# Antibody substitutions against a Peptidase A2 domain-containing protein

The surface this antibody Fv covers on its target, a Peptidase A2 domain-containing protein, is built from short helices, neighbouring loops and a little strand. Lysines and glutamates crowd the patch, with a few nonpolar side chains among them.

Target sequence: MPSVTINSSDLEKEGPILEVQFLISSDLEKKYIEEKKAIPEPITVKSLIDTGASACVIKKEIPEALGLKPTGVTKINTPSSKDHECYHYFMRMLIPSHGLIYEGPFISAPLEGQEISSLIGRDVLKNGILIYIGYMNQFTFSLF

Starting antibody: VH: QITLKESGPTLVKPTQTLTLTCTFSGFDDDFNLIIVSWIRQPPGKALEWLASILGKTQKTYNPSLKSRLTVTKDTSKNQVVLTMTNMDPVDTATYYCARVVYTEFQYWGQGTLVTVSS VL: DIQMTQSPSSLSTSVGDRVTITCRASQDIGEMLAWYQQKPGKAPKLLIYDADILESGVASRFSGSGSGTDFTFTISSLQPEDVATYFCQQDFSKYWTFGQGTKLEIK

A model of the two together, with the target as the first chain:
Amino acid sequence: MPSVTINSSDLEKEGPILEVQFLISSDLEKKYIEEKKAIPEPITVKSLIDTGASACVIKKEIPEALGLKPTGVTKINTPSSKDHECYHYFMRMLIPSHGLIYEGPFISAPLEGQEISSLIGRDVLKNGILIYIGYMNQFTFSLF
Amino acid sequence: QITLKESGPTLVKPTQTLTLTCTFSGFDDDFNLIIVSWIRQPPGKALEWLASILGKTQKTYNPSLKSRLTVTKDTSKNQVVLTMTNMDPVDTATYYCARVVYTEFQYWGQGTLVTVSS
Amino acid sequence: DIQMTQSPSSLSTSVGDRVTITCRASQDIGEMLAWYQQKPGKAPKLLIYDADILESGVASRFSGSGSGTDFTFTISSLQPEDVATYFCQQDFSKYWTFGQGTKLEIK
Repeated sequence: MPSVTINSSDLEKEGPILEVQFLISSDLEKKYIEEKKAIPEPITVKSLIDTGASACVIKKEIPEALGLKPTGVTKINTPSSKDHECYHYFMRMLIPSHGLIYEGPFISAPLEGQEISSLIGRDVLKNGILIYIGYMNQFTFSLF
Repeated sequence: QITLKESGPTLVKPTQTLTLTCTFSGFDDDFNLIIVSWIRQPPGKALEWLASILGKTQKTYNPSLKSRLTVTKDTSKNQVVLTMTNMDPVDTATYYCARVVYTEFQYWGQGTLVTVSS
Repeated sequence: DIQMTQSPSSLSTSVGDRVTITCRASQDIGEMLAWYQQKPGKAPKLLIYDADILESGVASRFSGSGSGTDFTFTISSLQPEDVATYFCQQDFSKYWTFGQGTKLEIK
């Protein structure tokens, strides 16, 4: 459906980056409306499209700022630790450039780089097309 | 160890503007993504939440004090600044900054007593 | 604006006694209530969130209960180190409010 070509000033260094917004899940939002509870405003961050990530990843500060407690935990091995616990959060991500919504589990993990606060992983990419045109500092991203 | 520290004047004259700075240190989290709040406590009285800020633009103010309050964040200095105009002796209180995690104030500064008198 | 009313305003009791403090919200806030302990000259410390969930590292003699408008905080067996003022806080609205506090002393 929407297919967007994005120009980067330095694609090699920055990677394919999108601006995204994180929100509480649609079901939780309906519950808050029914209870007349205040709904947290969206959090806007930069997300890296990462074919090396099996699932979408976020900094833990994002669900913490949305007032979301974990919905699950997974143990993973990292280069620096064994059986590291990674908390999961069920939440909603908007990709404004594509007019798209992804709702599902997000895994919290540390992310390097001050400008990147989430990764768009293969659980999203399986429904789309990524065209990386390195010599033009350009990428095209499409989601169905 | 995360540390929050309030700094600013301890004595302010009536009608003057109070400016307080909260400085964060000893943490790895993205300062732009954390919620920082200001809370005050008059001597022997209840805590009163004043303002909160997430990022540089998402600000919430206590409705009874909104016209007097401004909160800002400087991510390069790990600082949050509270400005409160038209101070009055009833505003004498200990002023705290705190970090909100989920919906609770989990980390607090030591507090700074601000006295408003002639 | 959600008002939080605590009862009693002060309490003097003996080591080993059961302590009960109540907090009433001016409207239904579900379970969106926290309890804090503030020792003299110190900043508050979070004890309980979501009405009944104990914060990590907090002693098991502390507990909370309630939902809707009426909430209870309990110390099962008072210890000397529990001398403090205790506050409830609602996190239902974006305008956080606190109860006026209960000063707990030992006879």

Antibody residues are marked heavy or light, and numbering runs sequentially along each chain. At the start, the heavy chain covers most of the target stretch from K59 to P70 and reaches P42 and I43, while the light chain meets target E35 to A38 and K69.

All structures and outcomes here come from comparing computed models of the interface, and none is measured. Each candidate is made from the best design so far, called the baseline, and judged against it.

## Heavy L33→V and light S93→G

Do heavy L33→V and light S93→G undermine what the baseline already does well? Yes, they are predicted to undermine it severely.

Heavy L33, in CDR-H1, rests against target K59 and E61, while light S93, in CDR-L3, only grazes target A38. The candidate cannot be placed reliably, so its contacts are unknown. Valine may be too short, or glycine may loosen the loop, but the two effects cannot be separated.

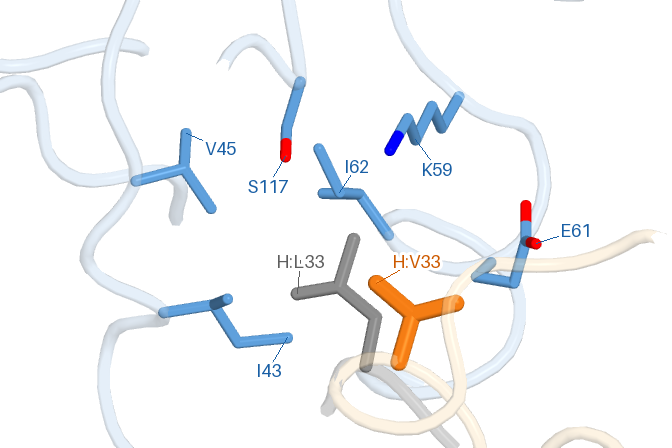
Heavy L33→V overlaid on the baseline pose near target K59, E61 and I62, with the old side chain gray, the new one orange and target residues blue. Here and below, any dashes link polar atoms that lie close in one sampled model; only those that persist from model to model count as bonds in the text.

## Heavy Q58→N

Does the heavy Q58→N candidate hold on to the target more tightly? Seemingly not; its predicted grip loosens sharply.

Heavy Q58, in CDR-H2, hydrogen-bonds to the backbone of target P42. Asparagine offers the same amide on a side chain one carbon shorter, and no dependable complex emerges. A backbone partner has little freedom to move closer, so reach probably matters here.

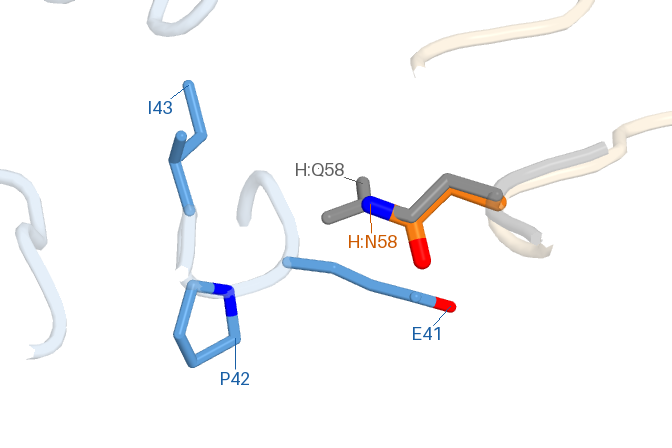
Heavy Q58→N beside target E41, P42 and I43.

## Light F92→Y and light S93→G

How is binding affected by light F92→Y with light S93→G? Negatively, and by a wide predicted margin.

Light F92, in CDR-L3, lies against target E35, K36 and K37, with a backbone hydrogen bond to K37. The candidate's position is uncertain. Tyrosine's hydroxyl might fit poorly, or glycine might make the adjoining backbone too flexible. Both candidates containing light S93→G fare badly, but neither tests it alone.

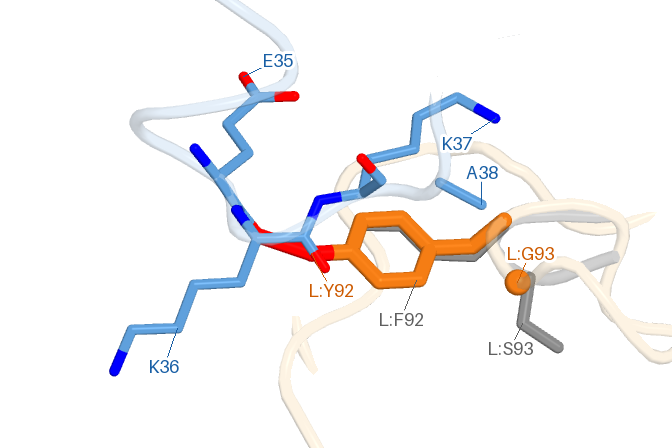
Light F92→Y and light S93→G with target E35, K36, K37 and A38.

## Heavy Y102→N and light F92→Y

If we make heavy Y102→N and light F92→Y, do we lose affinity? Yes, predicted affinity falls steeply.

Heavy Y102, in CDR-H3, spreads across target E64 and the loop from G67 to P70. It also hydrogen-bonds to target Y89 and pairs backbone to backbone with E64. Asparagine could hardly cover the same area, which makes the lost ring a plausible cause. However, there is no trustworthy structure to inspect, and the light substitution may contribute.

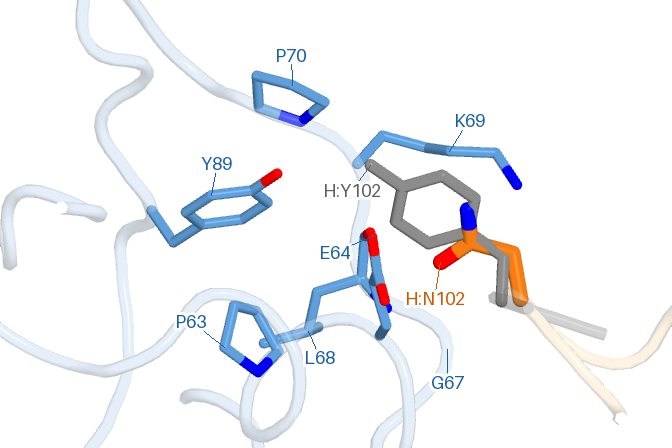
Heavy Y102→N among target E64, G67, L68, K69, P70 and Y89.

## Heavy L33→Q and heavy I35→Q

Where does the candidate with heavy L33→Q and heavy I35→Q land relative to the baseline? Far below it in the prediction.

These CDR-H1 residues supply nonpolar contact, heavy L33 against target K59 and E61, and heavy I35 against target A65. With glutamines, the model finds no convincing arrangement. Burying an amide without a hydrogen-bond partner is costly, which could be the problem at either position.

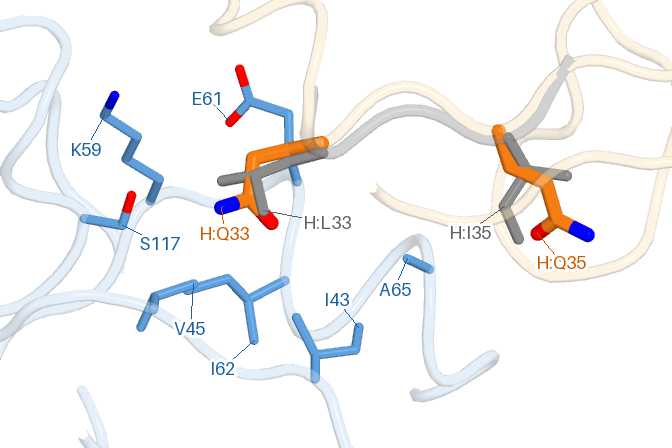
Heavy L33→Q and heavy I35→Q overlaid on the baseline pose near target K59, E61, I62 and A65.

## Heavy Q58→N and heavy Q106→A

Does pairing heavy Q58→N with heavy Q106→A undermine the baseline's strengths? Yes, the modelled loss is large.

Heavy Q106, in CDR-H3, has no consistent target contact, and this candidate has no well-defined placement. Heavy Q58→N does similar harm alone, so shortening the side chain that reaches target P42 could account for the result. The alanine brings no evident rescue.

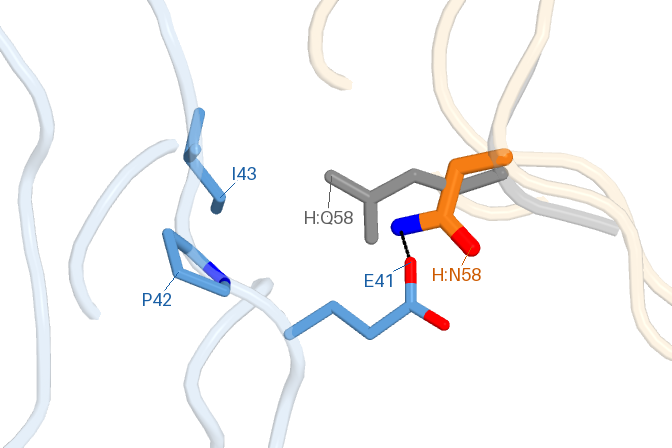
Heavy Q58→N near target E41, P42 and I43.

## Heavy D30→W

Does heavy D30→W give a tighter hold on the target? Seemingly not; the computed hold is much weaker.

Heavy D30, in CDR-H1, forms a salt bridge with target K59 and a backbone hydrogen bond to target E61. Tryptophan leaves the binding geometry unresolved. It removes the negative charge and adds a bulky ring, either of which may be unwelcome beside the lysine.

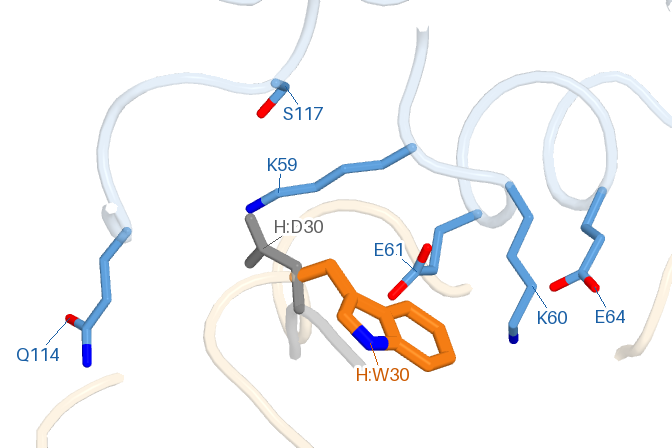
Heavy D30→W overlaid on the baseline pose near target K59, K60 and E61.

## Heavy E104→Y

How does heavy E104→Y affect binding? The predicted effect is strongly negative.

Heavy E104, in CDR-H3, makes a salt bridge with target K69, as does light D50. A tyrosine can in principle lie along a lysine, but no credible complex shows that here. Lost charge, added bulk or a changed loop shape could each be responsible.

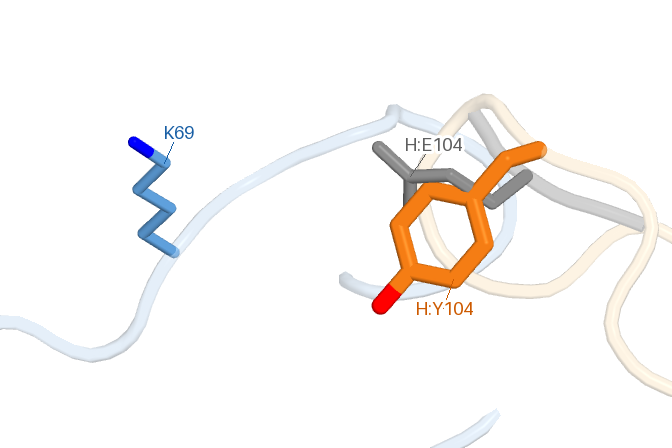
Heavy E104→Y next to target K69.

## Light S93→L

If we make light S93→L, do we lose affinity? Yes, expected affinity drops a long way.

Light S93 merely brushes target A38, and the leucine candidate cannot be positioned with confidence, so the contacts do not explain the loss. A small polar residue may help shape CDR-L3, whose light D91 and F92 engage the target directly.

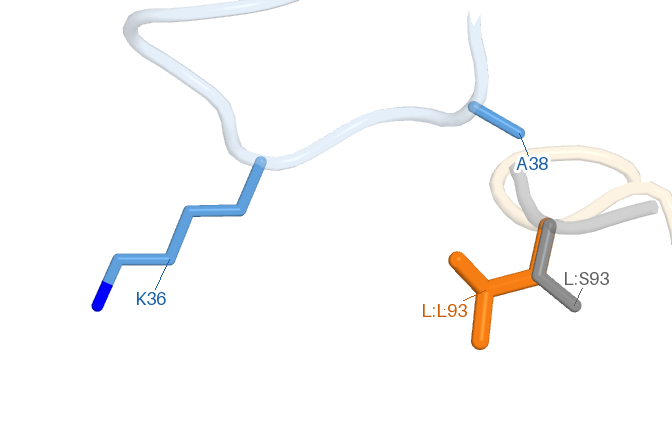
Light S93→L beside target K36 and A38.

## Heavy E104→Q

Where does the heavy E104→Q candidate land relative to the baseline? Below it, with a clear predicted loss, though a smaller one than for tyrosine.

Glutamine keeps roughly the shape of glutamate but cannot form the salt bridge to target K69, and the placement is again unreliable. Together, the two substitutions suggest that charge helps here in this baseline and that a large ring carries an extra cost.

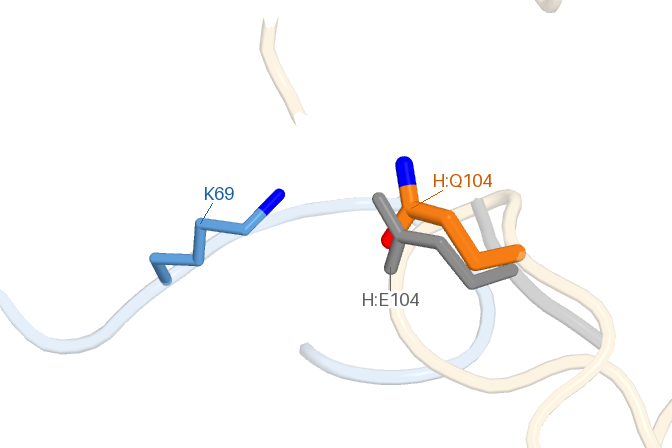
Heavy E104→Q next to target K69.

## Heavy V101→I and light M32→Y

Do heavy V101→I and light M32→Y undermine what the baseline does well? No, they build on it with a large predicted gain, and both enter the new baseline.

In CDR-L1, light M32 touches only target K37. Light Y32 keeps that contact, extends to target Y32 and E35, and hydrogen-bonds to E35. Its ring offers a broad packing surface, and its hydroxyl suits a carboxylate. In CDR-H3, heavy I101 sits against target E64 as valine does.

Elsewhere, light F92 gains a backbone-to-backbone hydrogen bond with target A38, while light D50 loses its salt bridge to target K69. The contacts point toward the tyrosine, but the credit belongs to the pair, since neither is tested alone.

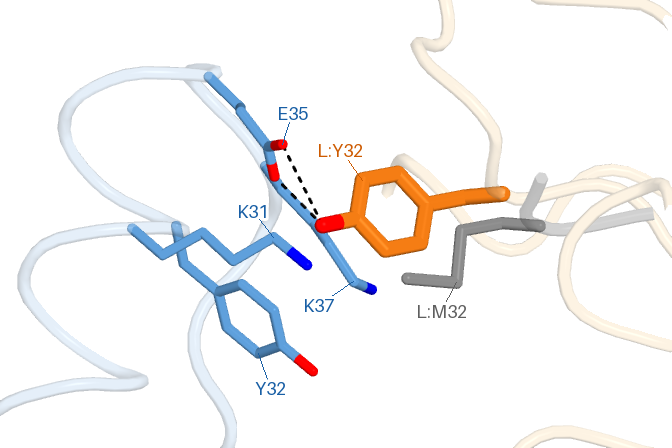
Light M32→Y with target K31, Y32, E35 and K37.

## Heavy D30→N and heavy L54→P

Does the candidate with heavy D30→N and heavy L54→P hold on more tightly? Seemingly not; its modelled grip is far looser.

Asparagine removes the charge facing target K59. Proline replaces a CDR-H2 leucine that nestles against target I43 and A65, and it also constrains the backbone. No reliable complex results, and either substitution could be the cause.

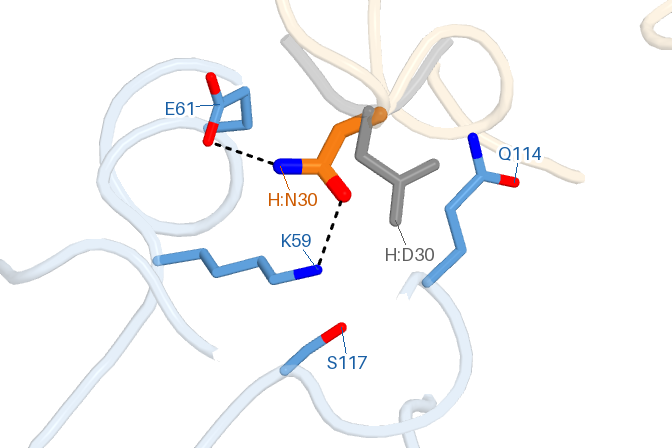
Heavy D30→N near target K59, E61, Q114 and S117.

## Heavy T103→N

How is binding affected by heavy T103→N? Positively, according to the prediction, so the substitution joins the baseline.

Heavy T103, in CDR-H3, skims target G67, and asparagine makes only glancing contact with target G67 and K37. The clearer change is at target K69, which regains its salt bridge with light D50 and loses the one with heavy E104. The direct contacts do not explain the gain, though a subtle loop adjustment might. The heavy E104 bridge appears dispensable in this setting.

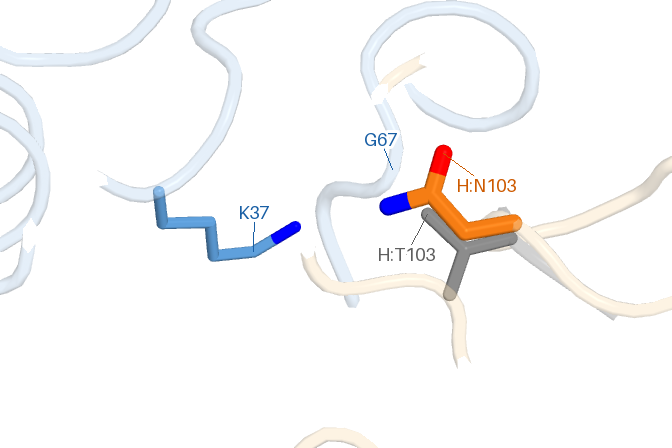
Heavy T103→N with target K37 and G67.

## Heavy D29→R and heavy L33→T

If we make heavy D29→R and heavy L33→T, do we lose affinity? Yes, computed affinity falls greatly.

Heavy D29, in CDR-H1, forms a salt bridge with target K60 but also lies near the acidic target E61 and E64. Arginine might seem suited to those acids, yet it finds no lasting contact. Heavy L33 fits against target K59, E61 and I62 in this baseline, whereas threonine scarcely reaches target E61, I62 and A65.

The antibody also shifts, costing heavy D30 its backbone hydrogen bond to target E61 and heavy Y102 its contact with target G67. Charge reversal and reduced packing may both contribute.

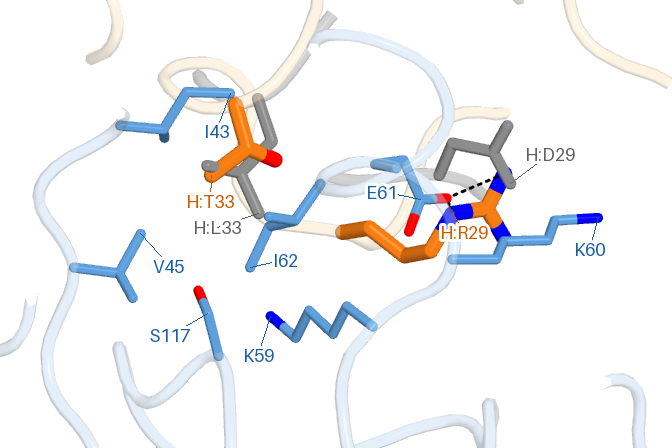
Heavy D29→R and heavy L33→T near target K59, K60, E61 and I62.

## Heavy Q58→R

Where does the heavy Q58→R candidate land relative to the baseline? On par in the prediction, so glutamine stays.

Arginine preserves the hydrogen bond to the target P42 backbone and adds packing, a backbone hydrogen bond and a salt bridge with target E41. This fits the idea that the position needs reach. The added contacts bring no clear benefit, perhaps because ordering a long, charged side chain and stripping away its water offsets them.

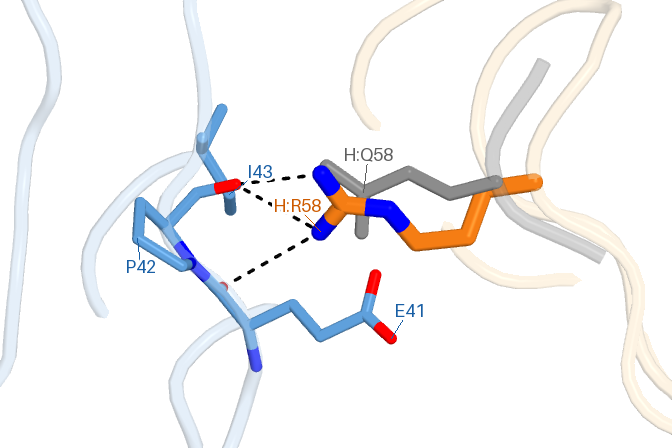
Heavy Q58→R beside target E41, P42 and I43.

## Heavy I35→M

Does heavy I35→M undermine the baseline? No, it is predicted to keep pace, and isoleucine is retained.

Isoleucine sits against target A65, while methionine touches it only lightly. Close packing here therefore seems negotiable, at least when the replacement remains nonpolar.

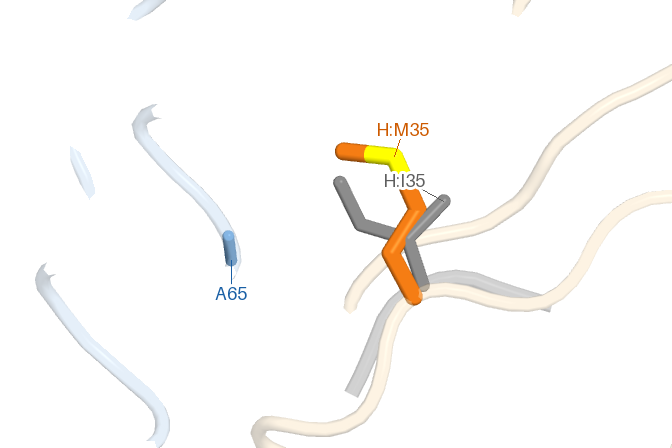
Heavy I35→M next to target A65.

## What this target wants from a binder

The best design carries heavy V101→I, heavy T103→N and light M32→Y. It ranks far above the start, and its interface is predicted with confidence.

Its sequence: VH: QITLKESGPTLVKPTQTLTLTCTFSGFDDDFNLIIVSWIRQPPGKALEWLASILGKTQKTYNPSLKSRLTVTKDTSKNQVVLTMTNMDPVDTATYYCARVIYNEFQYWGQGTLVTVSS VL: DIQMTQSPSSLSTSVGDRVTITCRASQDIGEYLAWYQQKPGKAPKLLIYDADILESGVASRFSGSGSGTDFTFTISSLQPEDVATYFCQQDFSKYWTFGQGTKLEIK

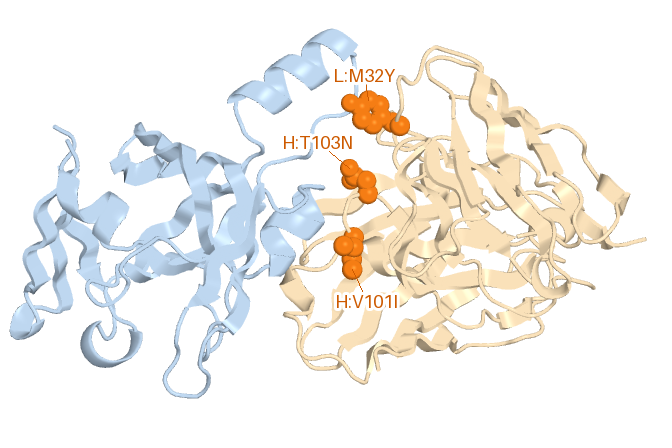
The whole final complex, with the target pale blue, the antibody pale orange and the side chains of heavy I101, heavy N103 and light Y32 as orange spheres.

Along target K59 to K69, the predictions favor complementary charges around nonpolar packing. Heavy D29, heavy D30 and light D50 pair with target K60, K59 and K69 respectively, and heavy R99 pairs with target E64. Heavy L33, L54 and I101 supply aliphatic surface, heavy Y102 lays a ring along the target loop, and heavy position 35 accepts isoleucine or methionine.

Around target E35 to A38, they favor aromatic residues at light 32 and 92, with the light Y32 gain seen only alongside heavy I101. Heavy 58 suits a long hydrogen-bond donor, glutamine or arginine, that can reach the target P42 backbone. Despite their faint contacts, asparagine is preferred at heavy 103 and serine at light 93.

The predictions disfavor shortening heavy 58, placing tryptophan at heavy 30 or leucine at light 93, and, in the starting design, removing the acid at heavy 104. Smaller or more polar residues at heavy 33, arginine at heavy 29, proline at heavy 54, asparagine at heavy 102, tyrosine at light 92 and glycine at light 93 also look risky, although that evidence comes only from paired substitutions.